Q: The target is the bacterial CRISPR-associated endoribonuclease Cas2, with this sequence: MKKWLIIYDIKNEKRLNKIAKIMNEYGERVQKSVFECEANDKALERIRMRVNKIITEEDYIVYFDICETDWQKKMKYGPKVNVDIEEKSFYII

The starting antibody Fv is: VH: QVQLVESGPGRVKPSQTLSLTCTVSGDSINNPFYLYNWIRQPAGKELEWIGRILADGLSDYNPSLKSRVTISVDRSKNEFSLTLNSVTAADTAVYFCGRGENRLPLEYWGQGTLVTVSS VL: AIQMTQSPSTLSASVGDRVTITCRASQDVDDYLAWYQQKPGKAPKLLIYDADKLLSGVPTRFSGSGSGTEFTLTISSLQPDDFASYYCQQDYYYVTFGRGTKVEIK

A model of the two together, with the target as the first chain:
């Protein structure tokens, strides 16, 4: 299983909603256009195939394979997760 | 005008490998938004999707056939191909190649080629 | 796999009739639904995509409706060229076709 950070910019609202629906089947929406998921290469290929049916030339999407070391170093900040009062905090993006 | 033409042997013996090629003319296969499909139809029966491939090799397959199927693309020849292993009489059908686009499913179809699996 | 149940399997009709064909998906396929026409010995021909969008060049007597699990193809006034088999197809999760509806002359 690999850690994937998926970031996209979809120029049409209907296509954006279809992309978000697909991403929610496989991962966690951490921002409007940012998803995190764990997937092997075959599952990612399925995601890419489903996405390619929707996007057009004006759209952008990128899939980052994040190694476990860098994944564990994430620091997050936001309304649902604040800096912990504990000695150490980490973030999930 | 875009045309797709299936080619390959019309007869294959049981347990052997079926191989077909779809030649695309009138447009380049290299467009990243085109999806190249194989579909089959046994006589008097429903259409069955086999799988599809993009120009860069990204593919997916019908789960019921996945263990026996490979689809490949030859960008220099403007062709894509189907390989189906270990055929039986149940694989006898008319085989179609087809092109879809991101929003348009199979808009362009080949004329179909009959493949018979028999001794 | 998503099962597509198409009804009726055979339909007898006369020129001028309103014809309705239904397609039911075993799970939600959103609007990822297409309709094809196929005549004997020919490849299928795309009519409708995204459930309700008519492909350019297809006569306006054809229309599609539905979303989720229930879909309908309607021919408002059947013409002689419309006697054929009709298939629905989902592309939400892999690709599956309905078993077809044969529209025959009465």
């Amino acid at each position: 299983m690999k850690k994937w950070l998926i970031i996209y910019d979809i120029k049409n609202e209907k296509r954006l909603n279809k992309i978000a629906k697909i991403m929610n089947e496989y991962g966690e929406r951490v921002q409007k256009s940012v998803f995190e998921c764990e997937a092997n290469d075959k599952a990612l290929e399925r995601i890419r195939m489903r996405v390619n049916k929707i996007i057009t030339e004006e759209d952008y999407i990128v899939y980052f394979d994040i190694c476990e070391t860098d994944w564990q170093k994430k620091m997050k900040y936001g309304p649902k997760v604040n800096v912990d009062i504990e000695e150490k905090s980490f973030y999930i993006i | 005008q875009v045309q797709l033409v299936e080619s390959g042997p019309g007869r294959v013996k049981p347990s052997q490998t079926l191989s077909l090629t779809c030649t695309v003319s009138g447009d380049s296969i290299n467009n990243p938004f085109y999806l190249y499909n194989w579909i089959r139809q046994p006589a008097g029966k429903e259409l069955e999707w086999i799988g599809r491939i993009l120009a860069d090799g990204l593919s997916d397959y019908n789960p019921s056939l996945k263990s026996r199927v490979t689809i490949s693309v030859d960008r220099s020849k403007n062709e894509f191909s189907l390989t189906l292993n270990s055929v039986t009489a149940a694989d006898t059908a008319v085989y179609f190649c087809g092109r879809g686009e991101n929003r348009l499913p199979l808009e362009y179809w080949g004329q179909g080629t009959l493949v018979t699996v028999s001794s | 796999a998503i099962q597509m149940t198409q009804s009726p399997s055979t339909l007898s009709a006369s020129v001028g009739d309103r014809v309705t064909i239904t397609c039911r998906a075993s799970q939600d396929v959103d609007d990822y639904l297409a309709w094809y026409q196929q005549k004997p010995g020919k490849a299928p021909k795309l009519l409708i995509y995204d459930a309700d969008k008519l492909l350019s060049g297809v006569p306006t007597r054809f229309s599609g409706s539905g979303s989720g699990t229930e879909f309908t193809l309607t021919i408002s006034s059947l013409q002689p060229d419309d006697f054929a088999s009709y298939y629905c197809q989902q592309d939400y999760y892999y690709v599956t076709f309905g078993r077809g509806t044969k529209v025959e002359i009465k």

A: All structures and binding outcomes here are computed predictions, and none comes from a laboratory measurement.

Q: Numbering each chain sequentially, what happens with heavy-chain R52F and light-chain Y92I?

A: The mutant scores far below the starting design, and both edits are dropped. Heavy-chain R52 in CDR-H2 lies against target M49, and light-chain Y92 in CDR-L3 hydrogen bonds to target E25. Isoleucine cannot supply that bond, and phenylalanine replaces a flexible charged chain with a rigid ring. The mutant has no reliable docked structure, so the cause remains uncertain.

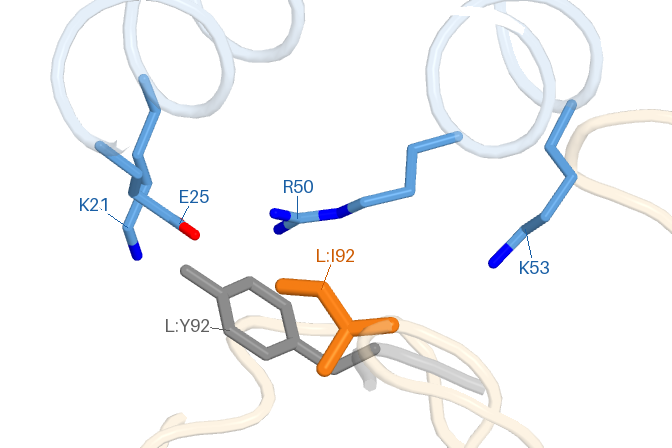
Light-chain Y92I is overlaid on the earlier design's pose, with the old side chain gray, the new one orange and target K21, E25, R50 and K53 blue. In every panel, a dashed line is a polar contact in that particular model; only those that persist from model to model count as bonds in the text.

Q: What about heavy-chain E101N/N102G, in CDR-H3?

A: This pair is predicted to stabilize the complex, and it is carried forward. Heavy-chain 101 makes no lasting contact with either side chain. Heavy-chain N102 rests on target K53 and hydrogen bonds to the target I55 backbone, whereas glycine only grazes that stretch.

Hydrogen bonds appear from heavy-chain N31 to target E57 and from the light-chain Y92 backbone to target K53, and heavy-chain R103 meets target T56. The links from light-chain D28 and Y92 to target K21 and E25 go. Glycine may let the loop settle differently, or removing a negative charge may help.

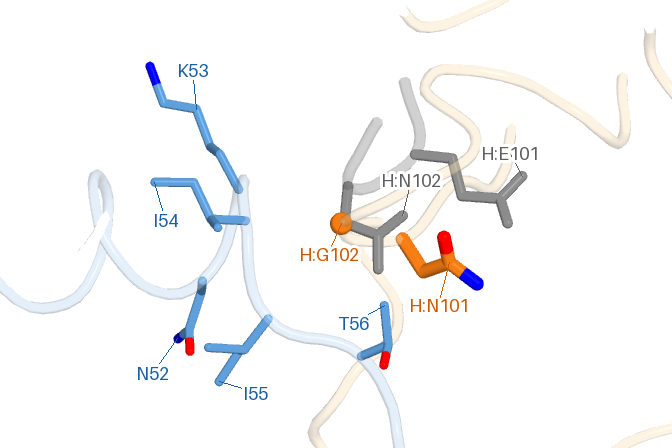
Heavy-chain E101N/N102G is shown with target N52, K53, I54, I55 and T56.

Q: How does heavy-chain D56M with light-chain Y94G fare?

A: It falls far below the best design so far. Heavy-chain D56 forms a salt bridge with target R48, which neutral methionine only brushes. Light-chain Y94 has slight contact with target R46, and glycine has no steady contact. The newly won contacts of heavy-chain N31 and R103 also vanish, although light-chain Y92 and Y93 find other partners. The missing salt bridge is a plausible cause, but either edit could contribute.

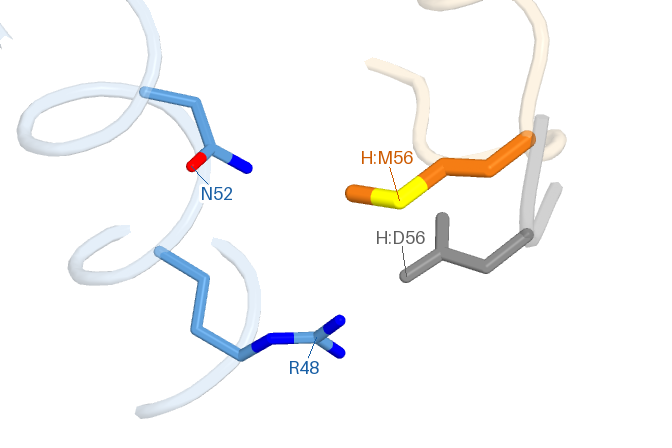
Heavy-chain D56M is shown with target R48 and N52.

Q: And heavy-chain L58G/S59L?

A: The predicted effect is a large destabilization, with no dependable binding pose. Heavy-chain L58 nestles against target E45, R48 and M49 on a helix, while heavy-chain S59 hardly reaches target M49. Glycine removes the side chain that covers this patch, and a leucine one position along may be unable to replace it.

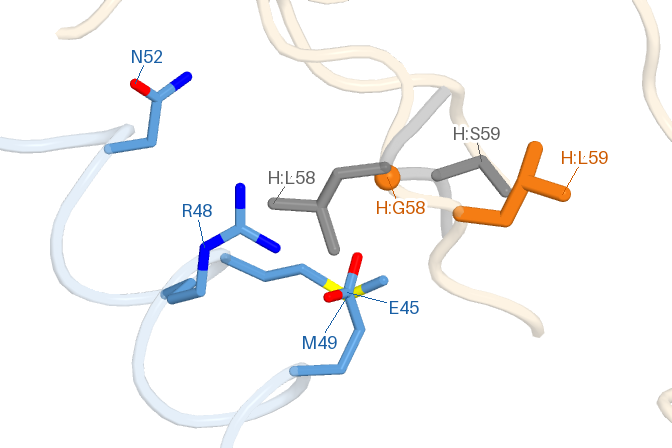
Heavy-chain L58G/S59L is shown with target E45, R48, M49 and N52.

Q: What does heavy-chain L58Y/G102L do?

A: It scores far below the best design so far, and its placement on the target is uncertain. Tyrosine may be too bulky for the spot that heavy-chain L58 fills beside target M49. Leucine at heavy-chain 102 could also crowd target N52 through I55, which glycine just skims. The two possibilities cannot be separated here.

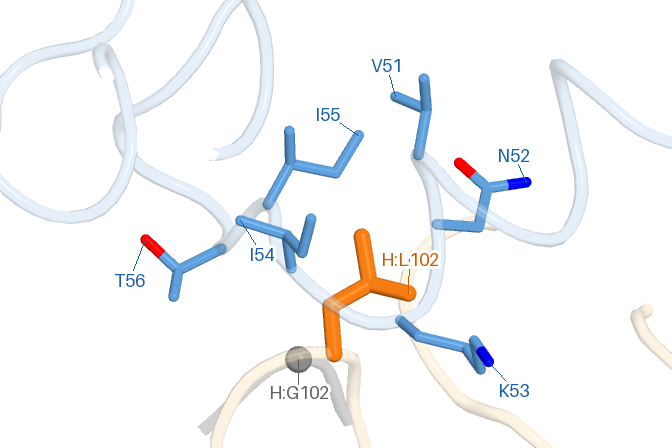
Heavy-chain G102L is overlaid on the earlier design's pose, with target V51, N52, K53, I54, I55 and T56.

Q: What comes of heavy-chain L104K with light-chain Y93D?

A: This mutant scores above the best design so far and takes its place. Light-chain Y93 only grazes target R46, but aspartate forms a salt bridge with it. Heavy-chain 104 has no stable target contact before or after. Heavy-chain N101 takes over from N31 in hydrogen bonding to target E57, and light-chain D30 pairs with target K18. Matching an acid to the target's arginine is the most direct explanation, though the lysine may help indirectly.

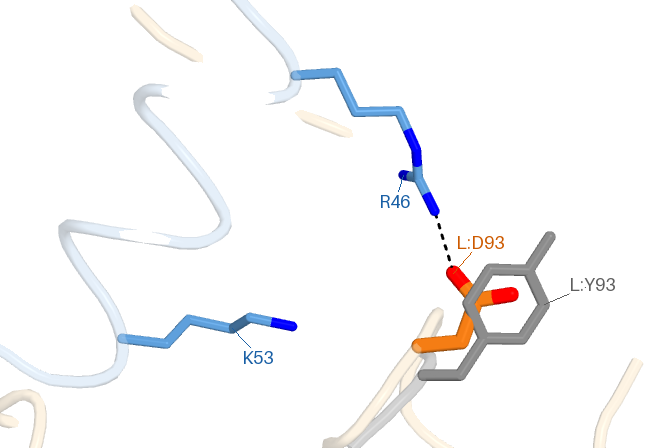
Light-chain Y93D is shown with target R46 and K53.

Q: Does heavy-chain F33Y, in CDR-H1, change anything?

A: It scores about level with the best design so far, so phenylalanine stays. Both rings lie against the target loop at I55, T56 and E57. Tyrosine's hydroxyl adds a hydrogen bond to the target D59 backbone, while the heavy-chain P32 backbone bonds to target N52 and heavy-chain L35 meets target K53. These additions bring no clear gain, perhaps because the new hydrogen bonds merely replace ones to water.

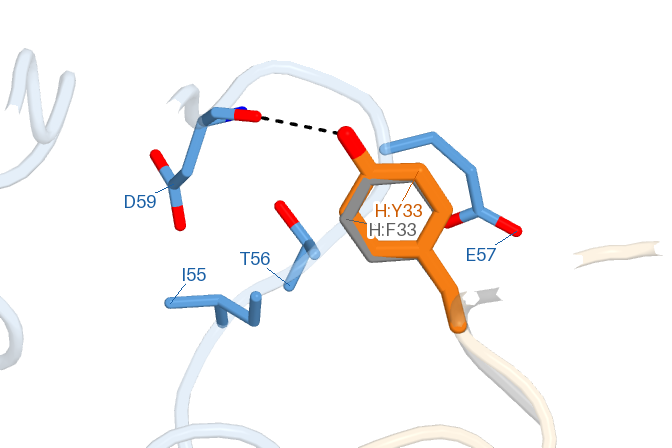
Heavy-chain F33Y is shown with target I55, T56, E57 and D59.

Q: What about heavy-chain L54R?

A: This single edit is predicted to destabilize the complex severely. Heavy-chain L54 sits against target M49 and N52. Arginine hydrogen bonds to target N52, but gives up the packing and brings a positive charge close to target R48. Heavy-chain N101 also loses its bond to target E57. New contacts elsewhere, including a salt bridge from heavy-chain D60 to target R46, do not compensate. The site appears to suit a nonpolar side chain better than a positive one.

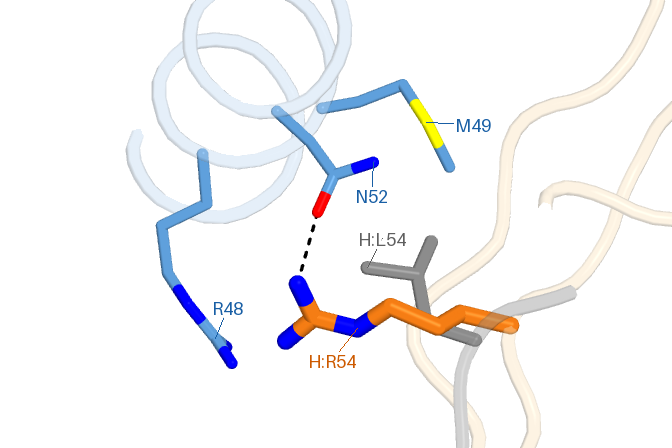
Heavy-chain L54R is shown with target R48, M49 and N52.

Q: How does heavy-chain L58G do alongside light-chain D50G?

A: It lands far below the best design so far, without a trustworthy pose. Light-chain D50 in CDR-L2 has no steady target contact to lose, so suspicion falls on removing heavy-chain L58 from target E45, R48 and M49. Every mutant so far that replaces this leucine fares badly, though each carries a second edit.

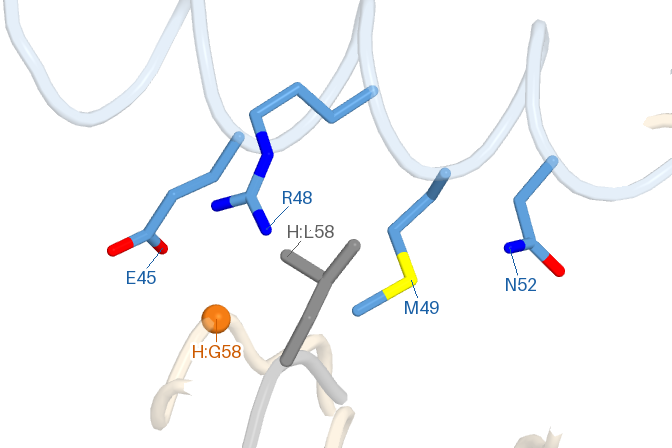
Heavy-chain L58G is shown with target E45, R48, M49 and N52.

Q: And heavy-chain N101Y?

A: Tyrosine is predicted to stabilize the complex, making this the best design so far. Asparagine offers only a hydrogen bond to target E57, whereas tyrosine packs against target T56 and E57 and bonds to the E57 backbone. Heavy-chain N31 regains its bond to target E57, heavy-chain R103 bonds to the target K53 backbone, and light-chain D30 switches from target K18 to K21. The gain belongs to this edit, probably because the ring covers more of the loop while keeping a polar link.

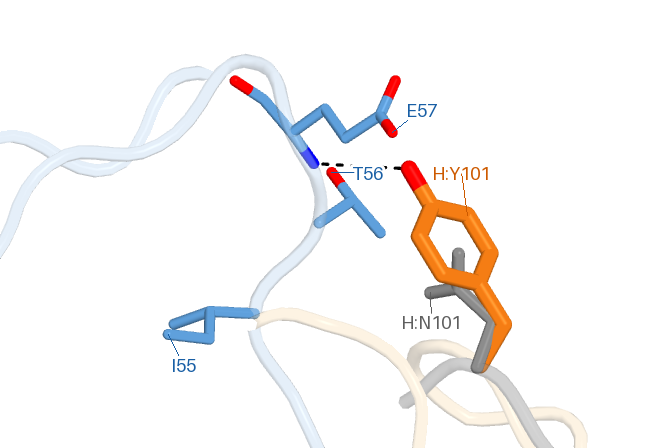
Heavy-chain N101Y is shown with target I55, T56 and E57.

Q: What happens with heavy-chain F33Y/D60E?

A: Predicted stability is essentially unchanged, and neither edit is kept. Heavy-chain Y33 again preserves the ring's packing and reaches the target D59 backbone. Heavy-chain E60 lies against target M49 just as aspartate does. The heavy-chain P32 backbone bonds to target N52, while light-chain D91 loses its salt bridge to target K53, so gains and losses may cancel.

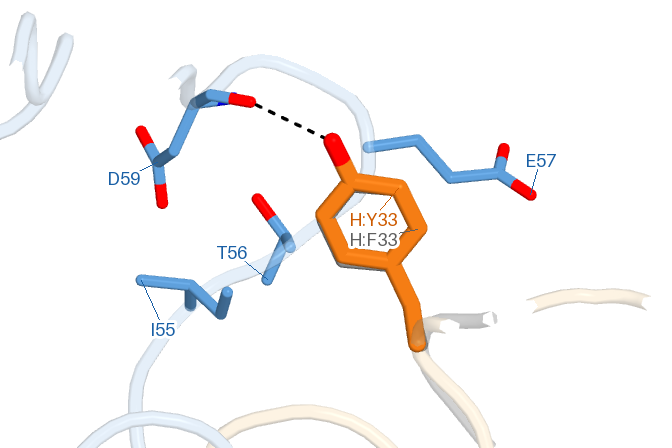
Heavy-chain F33Y is shown with target I55, T56, E57 and D59.

Q: What does heavy-chain Y101P give?

A: It scores below the best design so far. Proline keeps neither the tyrosine's packing on target T56 and E57 nor its hydrogen bond. Heavy-chain R103 lets go of the target K53 backbone, and light-chain D30 returns from target K21 to K18. This supports the idea that heavy-chain 101 helps by reaching the target loop, although proline may also constrain CDR-H3.

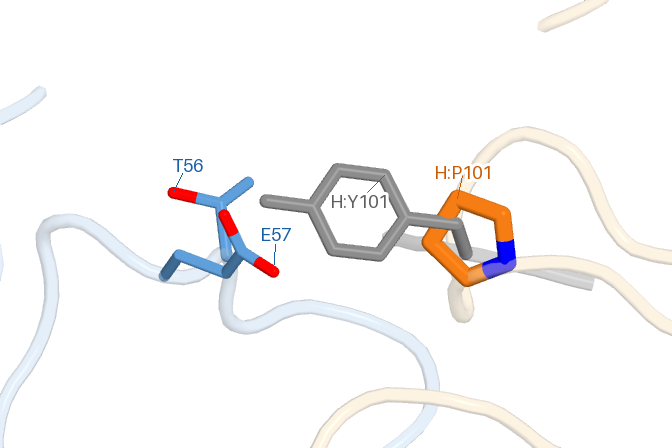
Heavy-chain Y101P is shown with target T56 and E57.

Q: How about heavy-chain F33R with light-chain D30N?

A: Together they are predicted to destabilize the complex greatly. Heavy-chain R33 still lies along target I55, T56 and E57 and bonds to the T56 backbone, but heavy-chain Y101 loses its hold on that loop. In CDR-L1, neutral asparagine turns the light-chain D30 salt bridge with target K21 into a glancing touch. The cost may come from the disturbed tyrosine, the missing charge or both.

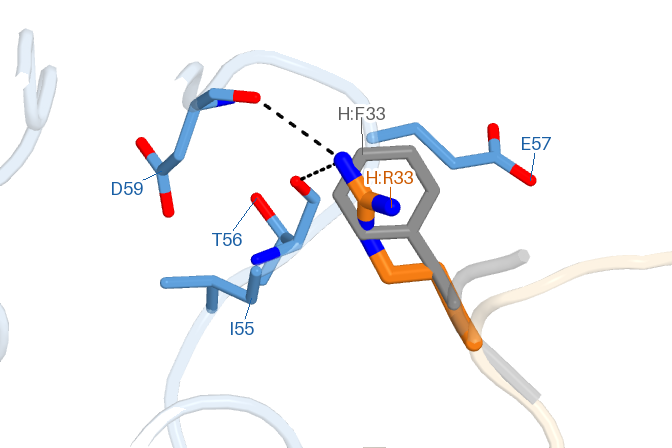
Heavy-chain F33R is shown with target I55, T56, E57 and D59.

Q: What does heavy-chain F33Y do alone, now that heavy-chain Y101 is present?

A: The mutant roughly ties with the best design so far and is not adopted. The ring keeps its packing, and the hydroxyl again bonds to the target D59 backbone. The heavy-chain P32 backbone bonds to target N52 and light-chain D50 pairs with target K14, but heavy-chain L54 slips off target M49. Either aromatic residue seems to serve.

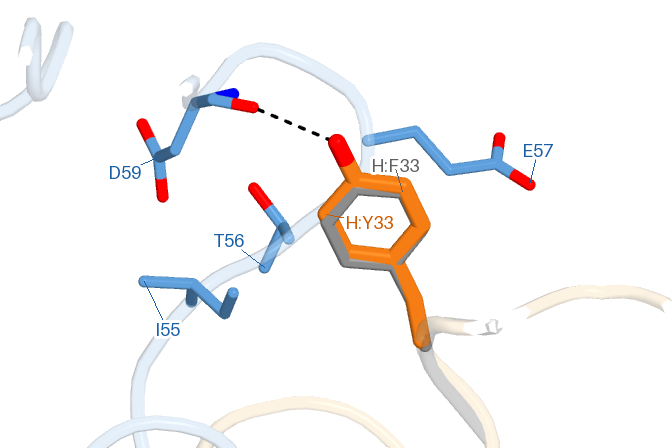
Heavy-chain F33Y is shown with target I55, T56, E57 and D59.

Q: And heavy-chain D60E by itself?

A: It scores about the same, so aspartate remains. The longer glutamate stays against target M49 and reaches target R46 for a salt bridge. Light-chain D30 also picks up target K18, and the heavy-chain P32 backbone bonds to target N52. The contacts do not explain the flat result, though light-chain D93 already pairs with target R46, so another acid may add little.

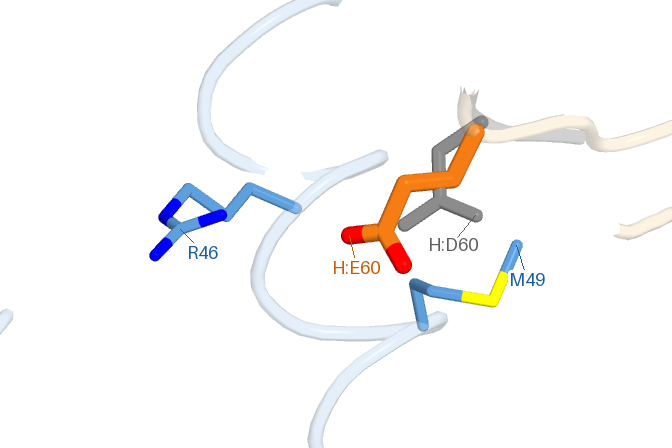
Heavy-chain D60E is shown with target R46 and M49.

Q: What is the effect of heavy-chain S59T?

A: It neither stabilizes nor destabilizes the predicted complex appreciably, and serine is retained. Both side chains have only marginal contact with target M49, so the extra methyl group probably has little to press against. The bond from the heavy-chain P32 backbone to target N52 appears again without benefit.

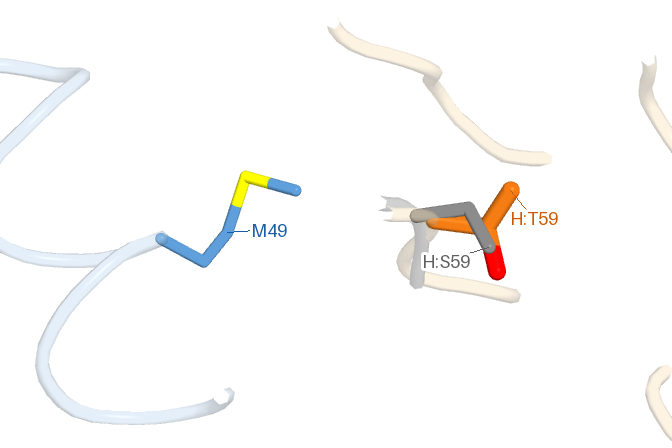
Heavy-chain S59T is shown with target M49.

Q: What about heavy-chain Y101D with light-chain D91K?

A: This mutant scores far below the best design so far. Light-chain D91 packs against target K53 and forms a salt bridge with it. Lysine still hydrogen bonds there but loses both of those interactions. Aspartate at heavy-chain 101 makes no lasting contact with target T56 or E57, and heavy-chain R103 shifts away from target K18 and K53. Both edits put a charge near a target residue of the same sign, so both probably hurt.

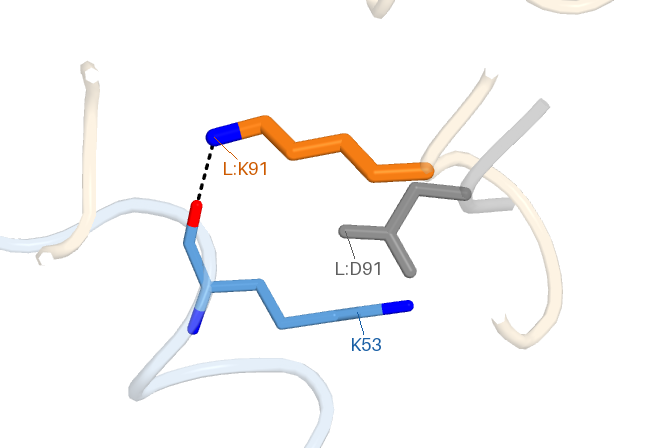
Light-chain D91K is shown with target K53.

Q: Which design is best overall?

A: It carries heavy-chain E101Y/N102G/L104K and light-chain Y93D, and scores far above the start with a confidently predicted interface.

Its sequence is: VH: QVQLVESGPGRVKPSQTLSLTCTVSGDSINNPFYLYNWIRQPAGKELEWIGRILADGLSDYNPSLKSRVTISVDRSKNEFSLTLNSVTAADTAVYFCGRGYGRKPLEYWGQGTLVTVSS VL: AIQMTQSPSTLSASVGDRVTITCRASQDVDDYLAWYQQKPGKAPKLLIYDADKLLSGVPTRFSGSGSGTEFTLTISSLQPDDFASYYCQQDYDYVTFGRGTKVEIK

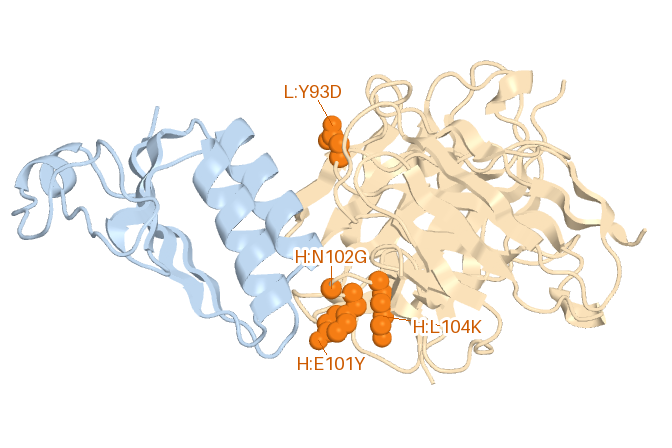
The whole final complex shows the target in pale blue, the binder in pale orange and the side chains that differ from the start as orange spheres.

Q: What does this target want from a binder?

A: The predictions favor aromatic rings against the target loop from I55 to E57: tyrosine at heavy-chain 101, and phenylalanine or tyrosine at heavy-chain 33. Glycine at heavy-chain 102 appears to suit the close approach to the target. Around target M49, they favor keeping the leucines at heavy-chain 54 and 58, with heavy-chain R52 alongside.

The target's basic residues appear to want acidic partners. Heavy-chain D56 pairs with target R48, light-chain D93 with target R46, light-chain D91 with target K53, and light-chain D30 and D31 with target K21 and K18. Support for these pairs comes from modelled contacts and combined edits.

The clearest things to avoid are arginine at heavy-chain 54 and proline at heavy-chain 101. Replacing heavy-chain L58, or neutralizing or reversing the paired acids, also looks risky. Conservative edits at heavy-chain 33, 59 and 60 are tolerated, but their extra polar contacts bring no clear gain in predicted binding.